# A nanobody interface on a DUF3168 protein

The surface covered by this nanobody spans the N-terminal helix of its target, the end of a later helix, the edge of a sheet and the C-terminal tail. The target is a DUF3168 domain-containing protein from Bacilli. All structures and binding changes described here are computed, not measured.

Target sequence: MDILDMIYNALIADDYINTQASGRIKFYQYPETGDMTGPYIVIDPIDSPTPANFADDTWIKIDYFLQIDVWSNDRKLSEQLADKVRDVMWHQFGFKQTSGPKEYDNGVFRDARRYRGSLYREDFINL

Starting nanobody: EVQLVESGGGVVQPGGSLRLSCVASRINFRFFNMAWYRQTPGNQRDWLATIFVGDPDDYADSVKGRFTVSRDNAKNTVYLQMNSLRPEDTALYYCRDINTNYWGQGTLVTVSS

Folding the sequences together gives this model.
């Protein structure tokens, strides 16, 4: 299971996130034809995953850098949902928020937080 | 697919202790962060603690000083040691890792006289 699927599953497993954004969590971009009747979330890898710990052939990690946007027409909902996303990212993956600009455009609030962390390579740990 | 099975729940008096277990199958257990959650009827699941690989463990404020997480990699098991239990700790308790895509049955802890 790749990192995007793992993050998706962790987000929908959270009762609050699932209640608020069920069926509105997408990868890379939210489609123009997508459901926007409630808040929606976009998971976007910023960089390709990079190898870490190259000097230790027994221990291979991958560094991740991702953005997770929360979009809503309700300012407080966008913040609350983004806070819950941050908590899931920390509690499940140990990924830390590195930045989190907030934007407003044409009636829609965007909370655009970035996350960094490392996980062991799946082909190493699942063999 | 990763399978996680919680156990060790039961009935205990206020001030008592319990140790919960979570057994993982078919994973390289030692490479995964493991977390504990709990849920009371009609409420959202609350995060309690995470055992990180390579970082200090972290706890929710509501359980710091009373609950301790640990792991035994040889047995593919995480533990939640619960001390000084209170009636408000009554809940279903769950464990998770990063590969879990569902909630299991959990293990029920009831704190009452």
């Amino acid at each position: 299971m790749d990192i995007l699927d793992m993050i998706y599953n962790a987000l929908i497993a959270d009762d609050y996130i699932n209640t608020q954004a069920s069926g509105r969590i997408k990868f890379y971009q939210y489609p123009e034809t997508g459901d926007m009747t409630g808040p929606y979330i976009v998971i976007d890898p910023i960089d390709s995953p990079t190898p870490a710990n190259f000097a230790d052939d027994t221990w291979i990690k991958i560094d991740y850098f991702l953005q997770i946007d929360v979009w809503s027409n309700d300012r407080k909902l966008s913040e609350q949902l983004a806070d819950k996303v941050r908590d899931v990212m920390w509690h499940q993956f140990g990924f830390k928020q590195t930045s989190g600009p907030k934007e407003y455009d044409n009636g829609v609030f965007r909370d655009a937080r970035r996350y960094r962390g490392s996980l062991y390579r799946e082909d190493f740990i699942n063999l | 697919e990763v399978q996680l099975v919680e156990s060790g729940g039961g009935v205990v008096q206020p001030g008592g202790s319990l140790r919960l277990s979570c057994v993982a199958s078919r994973i390289n257990f030692r490479f995964f962060n493991m977390a504990w959650y709990r849920q009371t009827p009609g409420n959202q699941r609350d995060w309690l603690a995470t055992i990180f690989v390579g970082d200090p463990d972290d706890y929710a404020d509501s359980v710091k000083g009373r609950f301790t997480v640990s792991r035994d990699n040889a047995k593919n098991t995480v533990y939640l040691q619960m001390n000084s239990l209170r009636p408000e700790d009554t809940a279903l308790y769950y464990c998770r890792d990063i590969n879990t895509n569902y909630w299991g049955q959990g293990t029920l802890v009831t704190v009452s006289s």

Numbering runs sequentially along each chain, without an antibody scheme. Each mutant is built on, and compared with, the best design so far, called the baseline.

## CDR1, CDR3 and the patch around target Phe93

The F52L/I98L mutant may well bind much less tightly than the baseline. In the starting binder, Phe52 of CDR2 rests on target Trp90 and Gly94, while Ile98 of CDR3 lies against target Met6, Gln92, Phe93 and Leu119. Leucine keeps both sites hydrophobic but alters their shape. The mutant cannot be placed reliably, and neither substitution can be singled out.

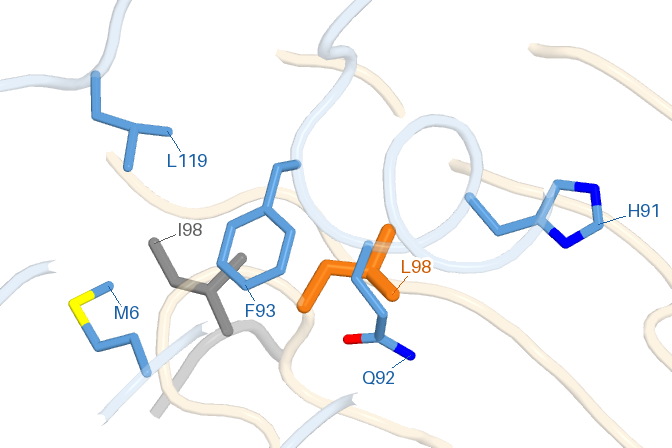
I98L laid onto the earlier pose near Met6, Phe93 and Leu119, with the old side chain gray, the new one orange and target residues blue. Throughout, dashed lines are the polar contacts of just the one model drawn; the text goes by what most predictions agree on, which may be fewer bonds.

Predicted binding strength for I98A is far below the baseline's, with no dependable pose. Alanine cannot reach as far as isoleucine toward target Met6, Phe93 and Leu119, and the starting design probably has nothing to compensate for that packing.

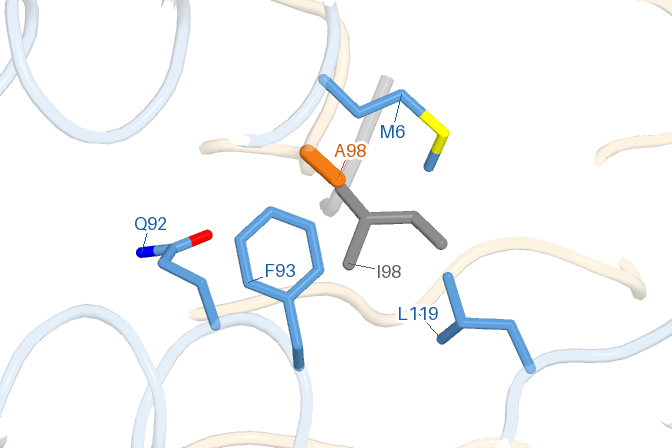
I98A beside target Met6, Gln92, Phe93 and Leu119.

Against the baseline, N33M loses heavily on predicted affinity. Asn33 of CDR1 only grazes target Gln92, Phe93 and Gly94, and the mutant's placement is uncertain, so contacts explain little. A short polar side chain may suit this spot better than a long nonpolar one.

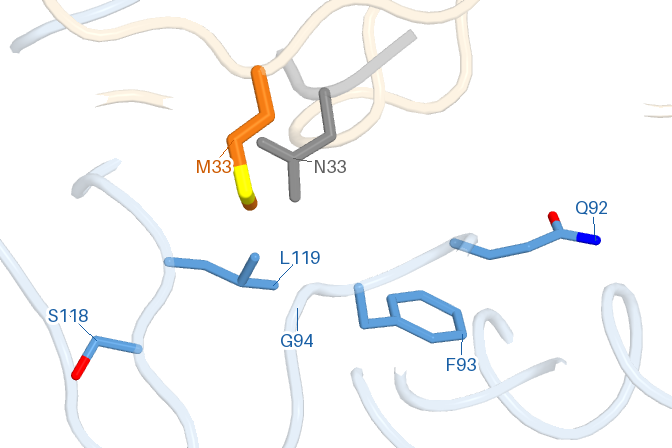
N33M near target Gln92, Phe93 and Gly94.

The N33V/I98R substitutions sharply reduce predicted affinity and leave the pose unresolved. Valine removes the amide at binder position 33, and arginine brings a charge to the largely hydrophobic patch around target Phe93. Either could be responsible.

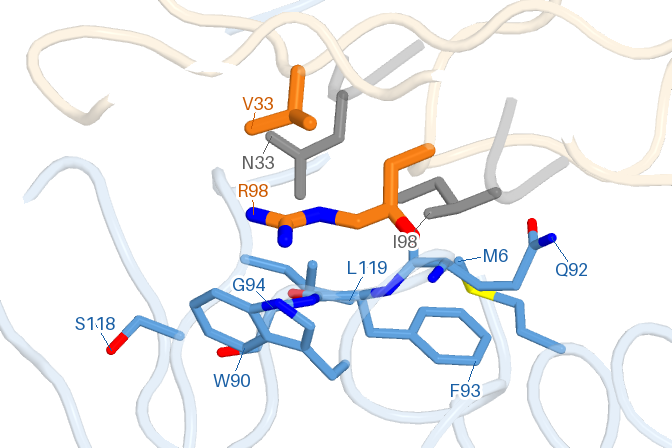
N33V/I98R with target Met6, Gln92, Phe93 and Leu119.

The R96D/T100V mutant is expected to bind far more weakly than the baseline. Both original CDR3 residues lightly touch target Asn9, and Arg96 also skims target Ala10, Ala13 and Gln92. Reversing a charge and removing a hydroxyl might disturb the loop, but no trustworthy pose is available to show it.

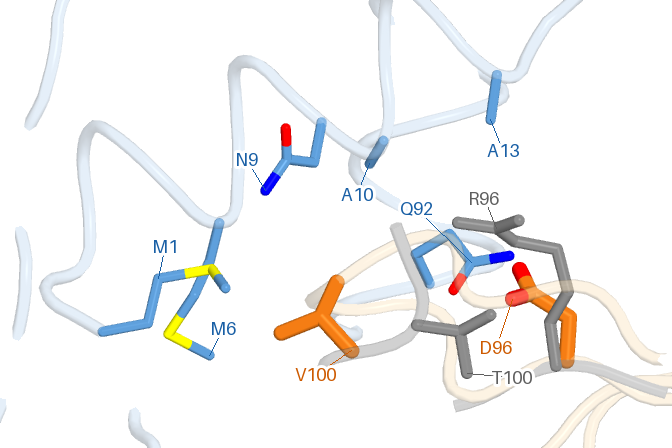
R96D/T100V laid onto the earlier pose near target Asn9, Ala10 and Ala13.

Binding strength for N28L is modelled as much lower than the baseline's. Asn28 of CDR1 packs against target Ile125 and hydrogen-bonds to its backbone. Leucine is similar in size but cannot form that bond, which may be why the mutant finds no convincing position.

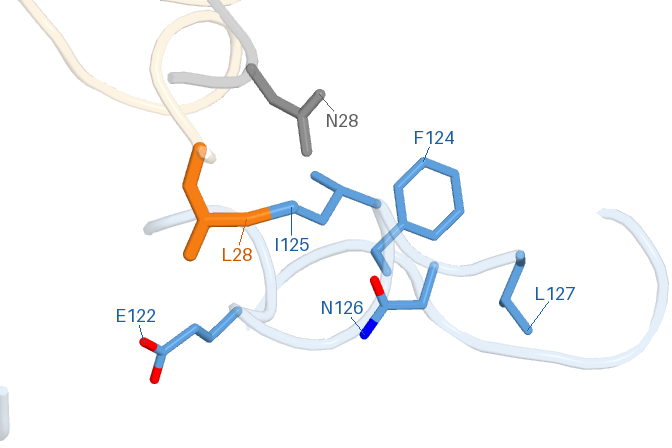
N28L beside target Phe124, Ile125 and Leu127.

Against the baseline, N28S/A35Q loses by a wide margin in predicted affinity, again without a reliable pose. Serine may be too short to hold target Ile125 as Asn28 does, while glutamine may crowd the place where binder Ala35 brushes target His91 and Gln92. The starting design remains the baseline.

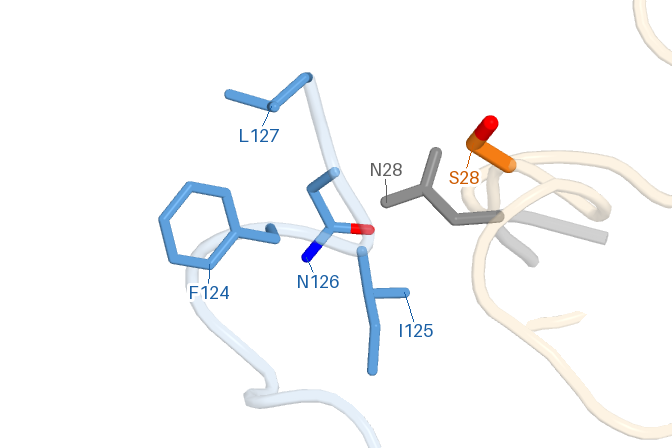
N28S near target Ile125 and Asn126.

## CDR2 and the region of target Trp90 and Tyr120

The F52R/G54D substitutions enhance predicted affinity. Where Phe52 only packed, Arg52 both lies against target Trp90 and hydrogen-bonds to its backbone. Gly54 had no steady partner, whereas Asp54 forms a salt bridge with target Lys61 and both packs against and hydrogen-bonds to target Tyr120. These complementary polar pairings plausibly explain the gain, although their shares cannot be separated.

The pose also shifts. Binder Tyr37 reaches target Ala13, and binder Thr50 adds packing on target His91 and a hydrogen bond to target Gln92. Binder Phe32 and Gln44 leave target Ile125 and Tyr16, respectively, and the backbone of binder Arg45 loses its bond to target Asp15. This mutant becomes the baseline.

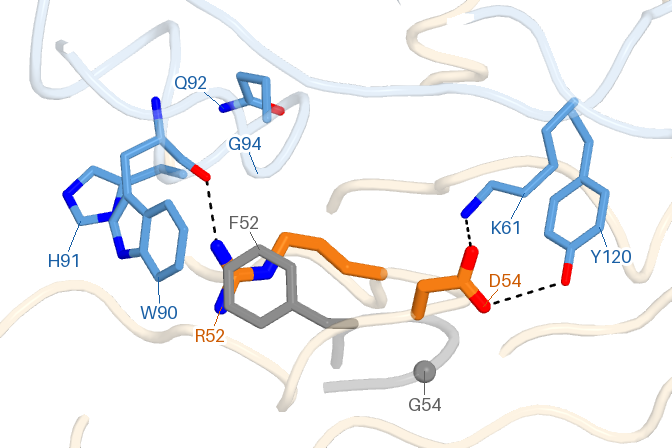
F52R/G54D with target Lys61, Trp90 and Tyr120.

The F31Y/R52W mutant may well bind far less tightly than this baseline, and its pose is uncertain. Tyrosine adds a hydroxyl where Phe31 of CDR1 meets target Tyr120 and Phe124. Tryptophan replaces the flexible Arg52 with a bulky ring that may be unable to bond to the backbone of target Trp90.

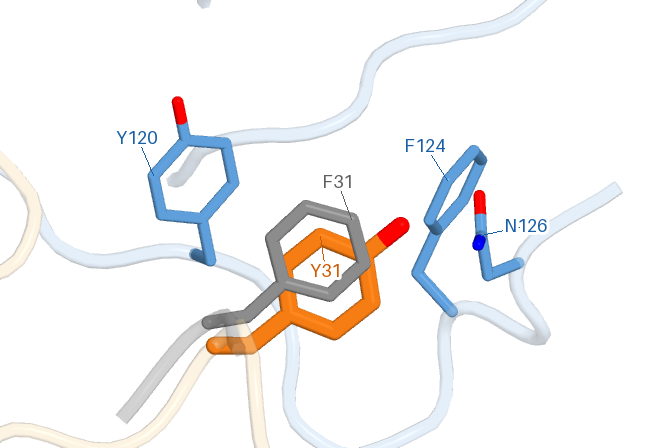
F31Y laid onto the earlier pose beside target Tyr120 and Phe124.

Predicted binding strength for R52G/R96H falls far below the baseline's, with no credible pose. Both binder arginines donate hydrogen bonds to the target backbone, Arg52 at Trp90 and Arg96 at Asn9. Glycine has no side chain and histidine is shorter, so both anchors are probably lost.

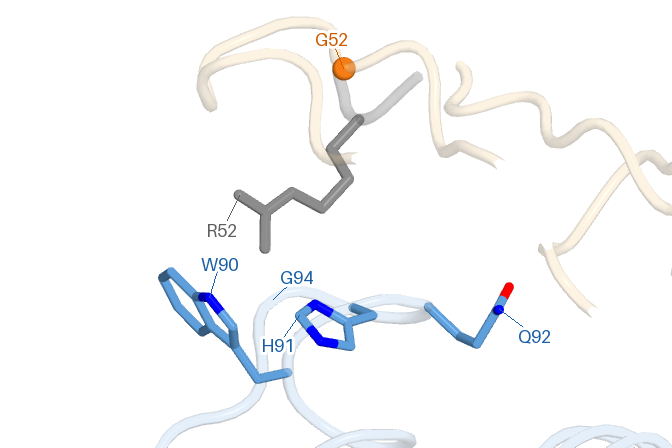
R52G near target Trp90, His91 and Gly94.

Against the baseline, D55Q wins on predicted affinity and is carried forward. Aspartate and glutamine at this CDR2 position both make only glancing contact with target Trp90, Phe93 and Gly94, so contacts do not explain the gain. Removing a negative charge next to binder Asp54 may help.

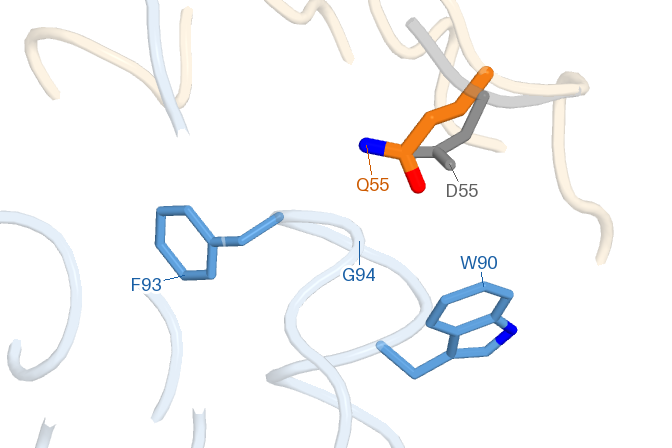
D55Q near target Trp90, Phe93 and Gly94.

The Q55K/T100Y substitutions greatly reduce predicted affinity. Binder Lys55 now packs on target Gly94 and binder Tyr100 on target Met1, both barely reached before. Added contact evidently need not help, and whether the new charge or the new bulk is at fault is unclear.

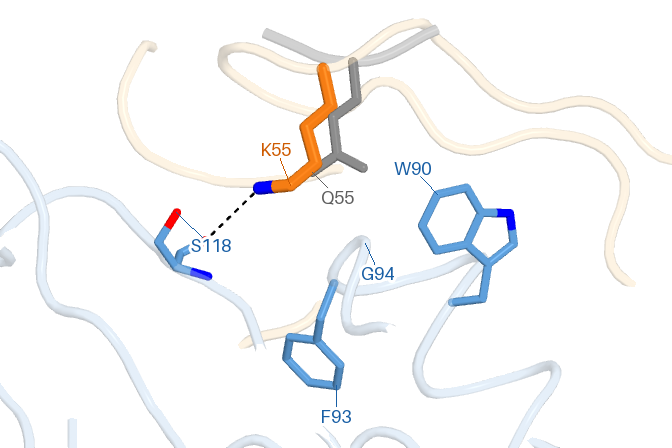
Q55K beside target Trp90, Phe93 and Gly94.

## The loops facing the target's first helix and tail

The I98A/N99H mutant is expected to bind more tightly than the baseline. In CDR3, Ile98 had packed on target Gln92 and Phe93, and Asn99 on target Met6 alone. Ala98 now touches target Met6 and Phe93, and its backbone hydrogen-bonds to target Asn9. His99 spans target Met1, Met6, Glu122 and Ile125 and hydrogen-bonds to Glu122, while binder Asn101 leaves target Asn9.

I98A by itself fared badly in the starting design, so its effect seems to depend on context. A smaller residue may let the loop settle where histidine can bridge helix and tail, though the altered CDR2 could also matter. Both substitutions enter the baseline.

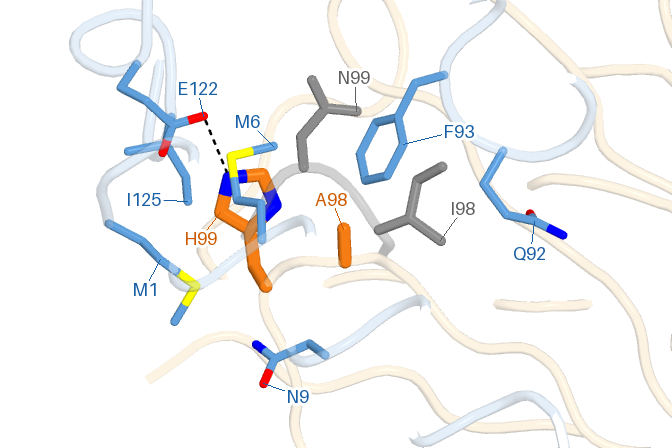
I98A/N99H with target Met1, Met6, Asn9, Phe93, Glu122 and Ile125.

Binding strength for R30F/N33M is predicted to be lower than the baseline's. In CDR1, Phe30 reaches target Ile125, where arginine had no stable contact. Met33 packs on target Gln92 and Phe93 but gives up the hydrogen bond that Asn33 now makes to the Gln92 backbone. Some contacts appear elsewhere, yet binder Phe31 loses its packing on target Tyr120, binder Asp54 its hydrogen bond to that residue, and binder His99 its contact with target Met6. The earlier N33M result suggests that methionine contributes to the decline.

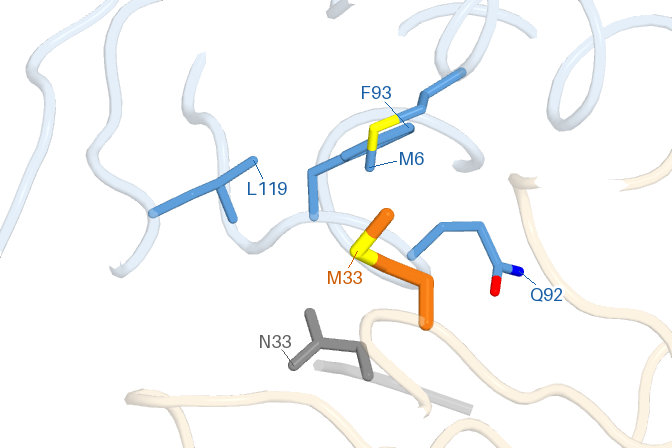
N33M beside target Met6, Gln92 and Phe93.

Against the baseline, R96M/N101Q loses badly on predicted affinity. Binder Arg96 had bonded to the backbone of target Asn9 and packed on target Ala13, whereas methionine merely grazes target Gln92. Binder Gln101 packs more closely than asparagine did, against target Asn9 and Ala10, but binder Ala98 loses its hold on target Met6, Asn9 and Phe93. The pair appears to unseat CDR3.

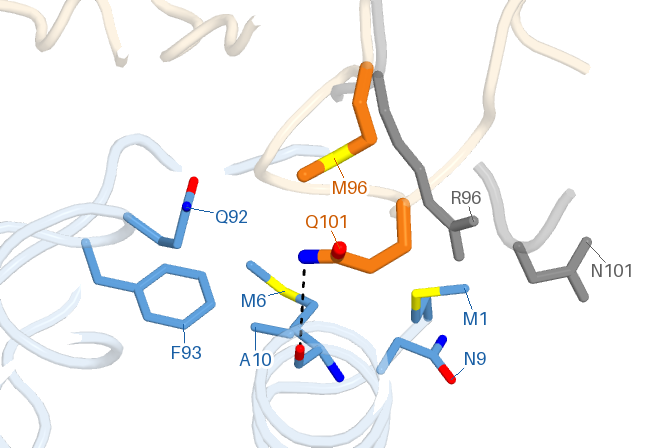
R96M/N101Q near target Asn9, Ala10 and Gln92, with the old binder laid onto the new pose.

The R52Q/T100F substitutions markedly reduce predicted affinity, and no pose is well supported. Glutamine may fall short of the target Trp90 backbone that Arg52 reaches. Phenylalanine adds bulk where binder Thr100 only skims target Asn9, so the cause remains ambiguous.

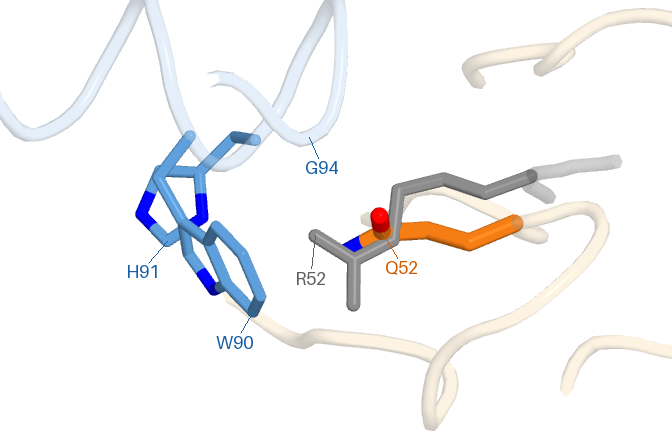
R52Q near target Trp90, His91 and Gly94.

The F32E/A98V mutant may well bind about as tightly as the baseline. Binder Phe32 had covered target Glu122, Phe124 and Ile125, of which glutamate retains only Ile125. Binder Val98 packs on target Gln92 and Phe93 without alanine's contacts to target Met6 and Asn9. Binder His99 trades target Met1 and Met6 for Leu119, and binder Asn101 touches target Asn9 as Arg96 loses its bond there. These exchanges may roughly cancel, and the baseline is retained.

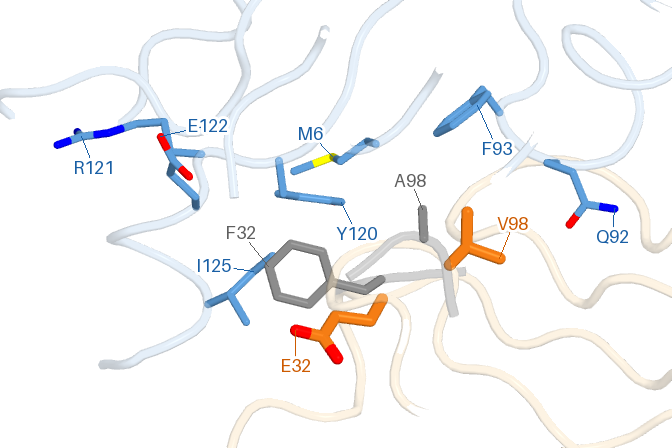
F32E/A98V with target Gln92, Phe93, Glu122 and Ile125.

Predicted binding strength for V53F/H99K is below the baseline's. Binder Phe53 packs on target Tyr120 as valine did, gaining no new partner. Binder Lys99 keeps target Met1 and Met6 and forms a salt bridge with target Glu122, but loses target Ile125. The charge pair may not repay the lost ring packing, although the bulkier Phe53 could equally be responsible.

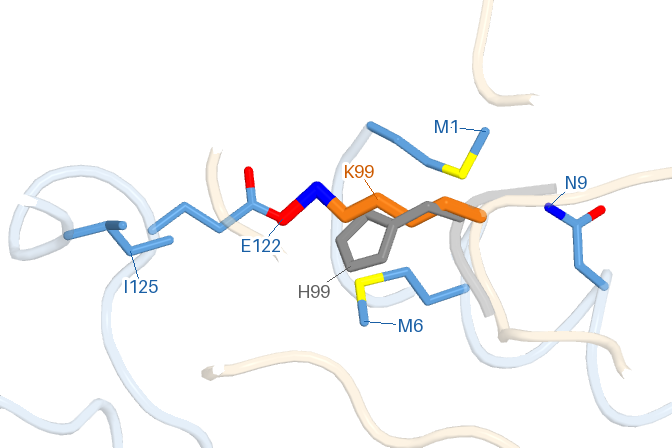
H99K with target Met1, Met6, Glu122 and Ile125.

## The assembled interface

The best design overall carries F52R/G54D/D55Q/I98A/N99H. It is predicted to bind far better than the starting nanobody, and its interface is modelled with confidence.

Final nanobody: EVQLVESGGGVVQPGGSLRLSCVASRINFRFFNMAWYRQTPGNQRDWLATIRVDQPDDYADSVKGRFTVSRDNAKNTVYLQMNSLRPEDTALYYCRDAHTNYWGQGTLVTVSS

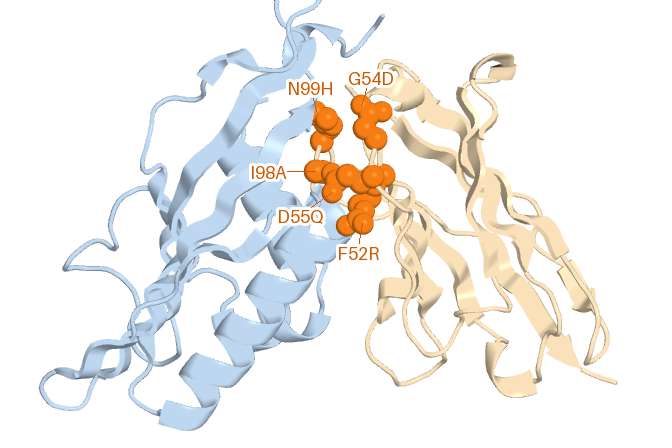
The final complex, with the target pale blue, the binder pale orange and side chains that differ from the start as orange spheres.

## What this target asks of a binder

The predictions favor polar side chains that reach the target's backbone: binder Arg52 to Trp90, Asn33 to Gln92, Arg96 to Asn9 and, in the final model, the neutral Gln55 to Phe93. They also favor an acidic residue at binder position 54, facing target Lys61 and Tyr120. In CDR3, they favor a small residue at 98 together with histidine at 99, covering target Met6, Phe93 and Glu122.

Binder Phe31 and Val53 supply hydrophobic packing on target Tyr120, while binder Phe32 may be more negotiable. Binder Asn28, beside the target's tail, is best retained. The framework contributes too, with Trp47 on target His91, and Tyr37 and Trp103 on target Ala13.

The predictions disfavor nonpolar replacements for Asn28 or Asn33, and shrinking position 98 alone in the starting design. Replacing Arg52 or Arg96, or placing an aromatic residue at 100, also accompanies large predicted losses, although those changes appear only in double mutants.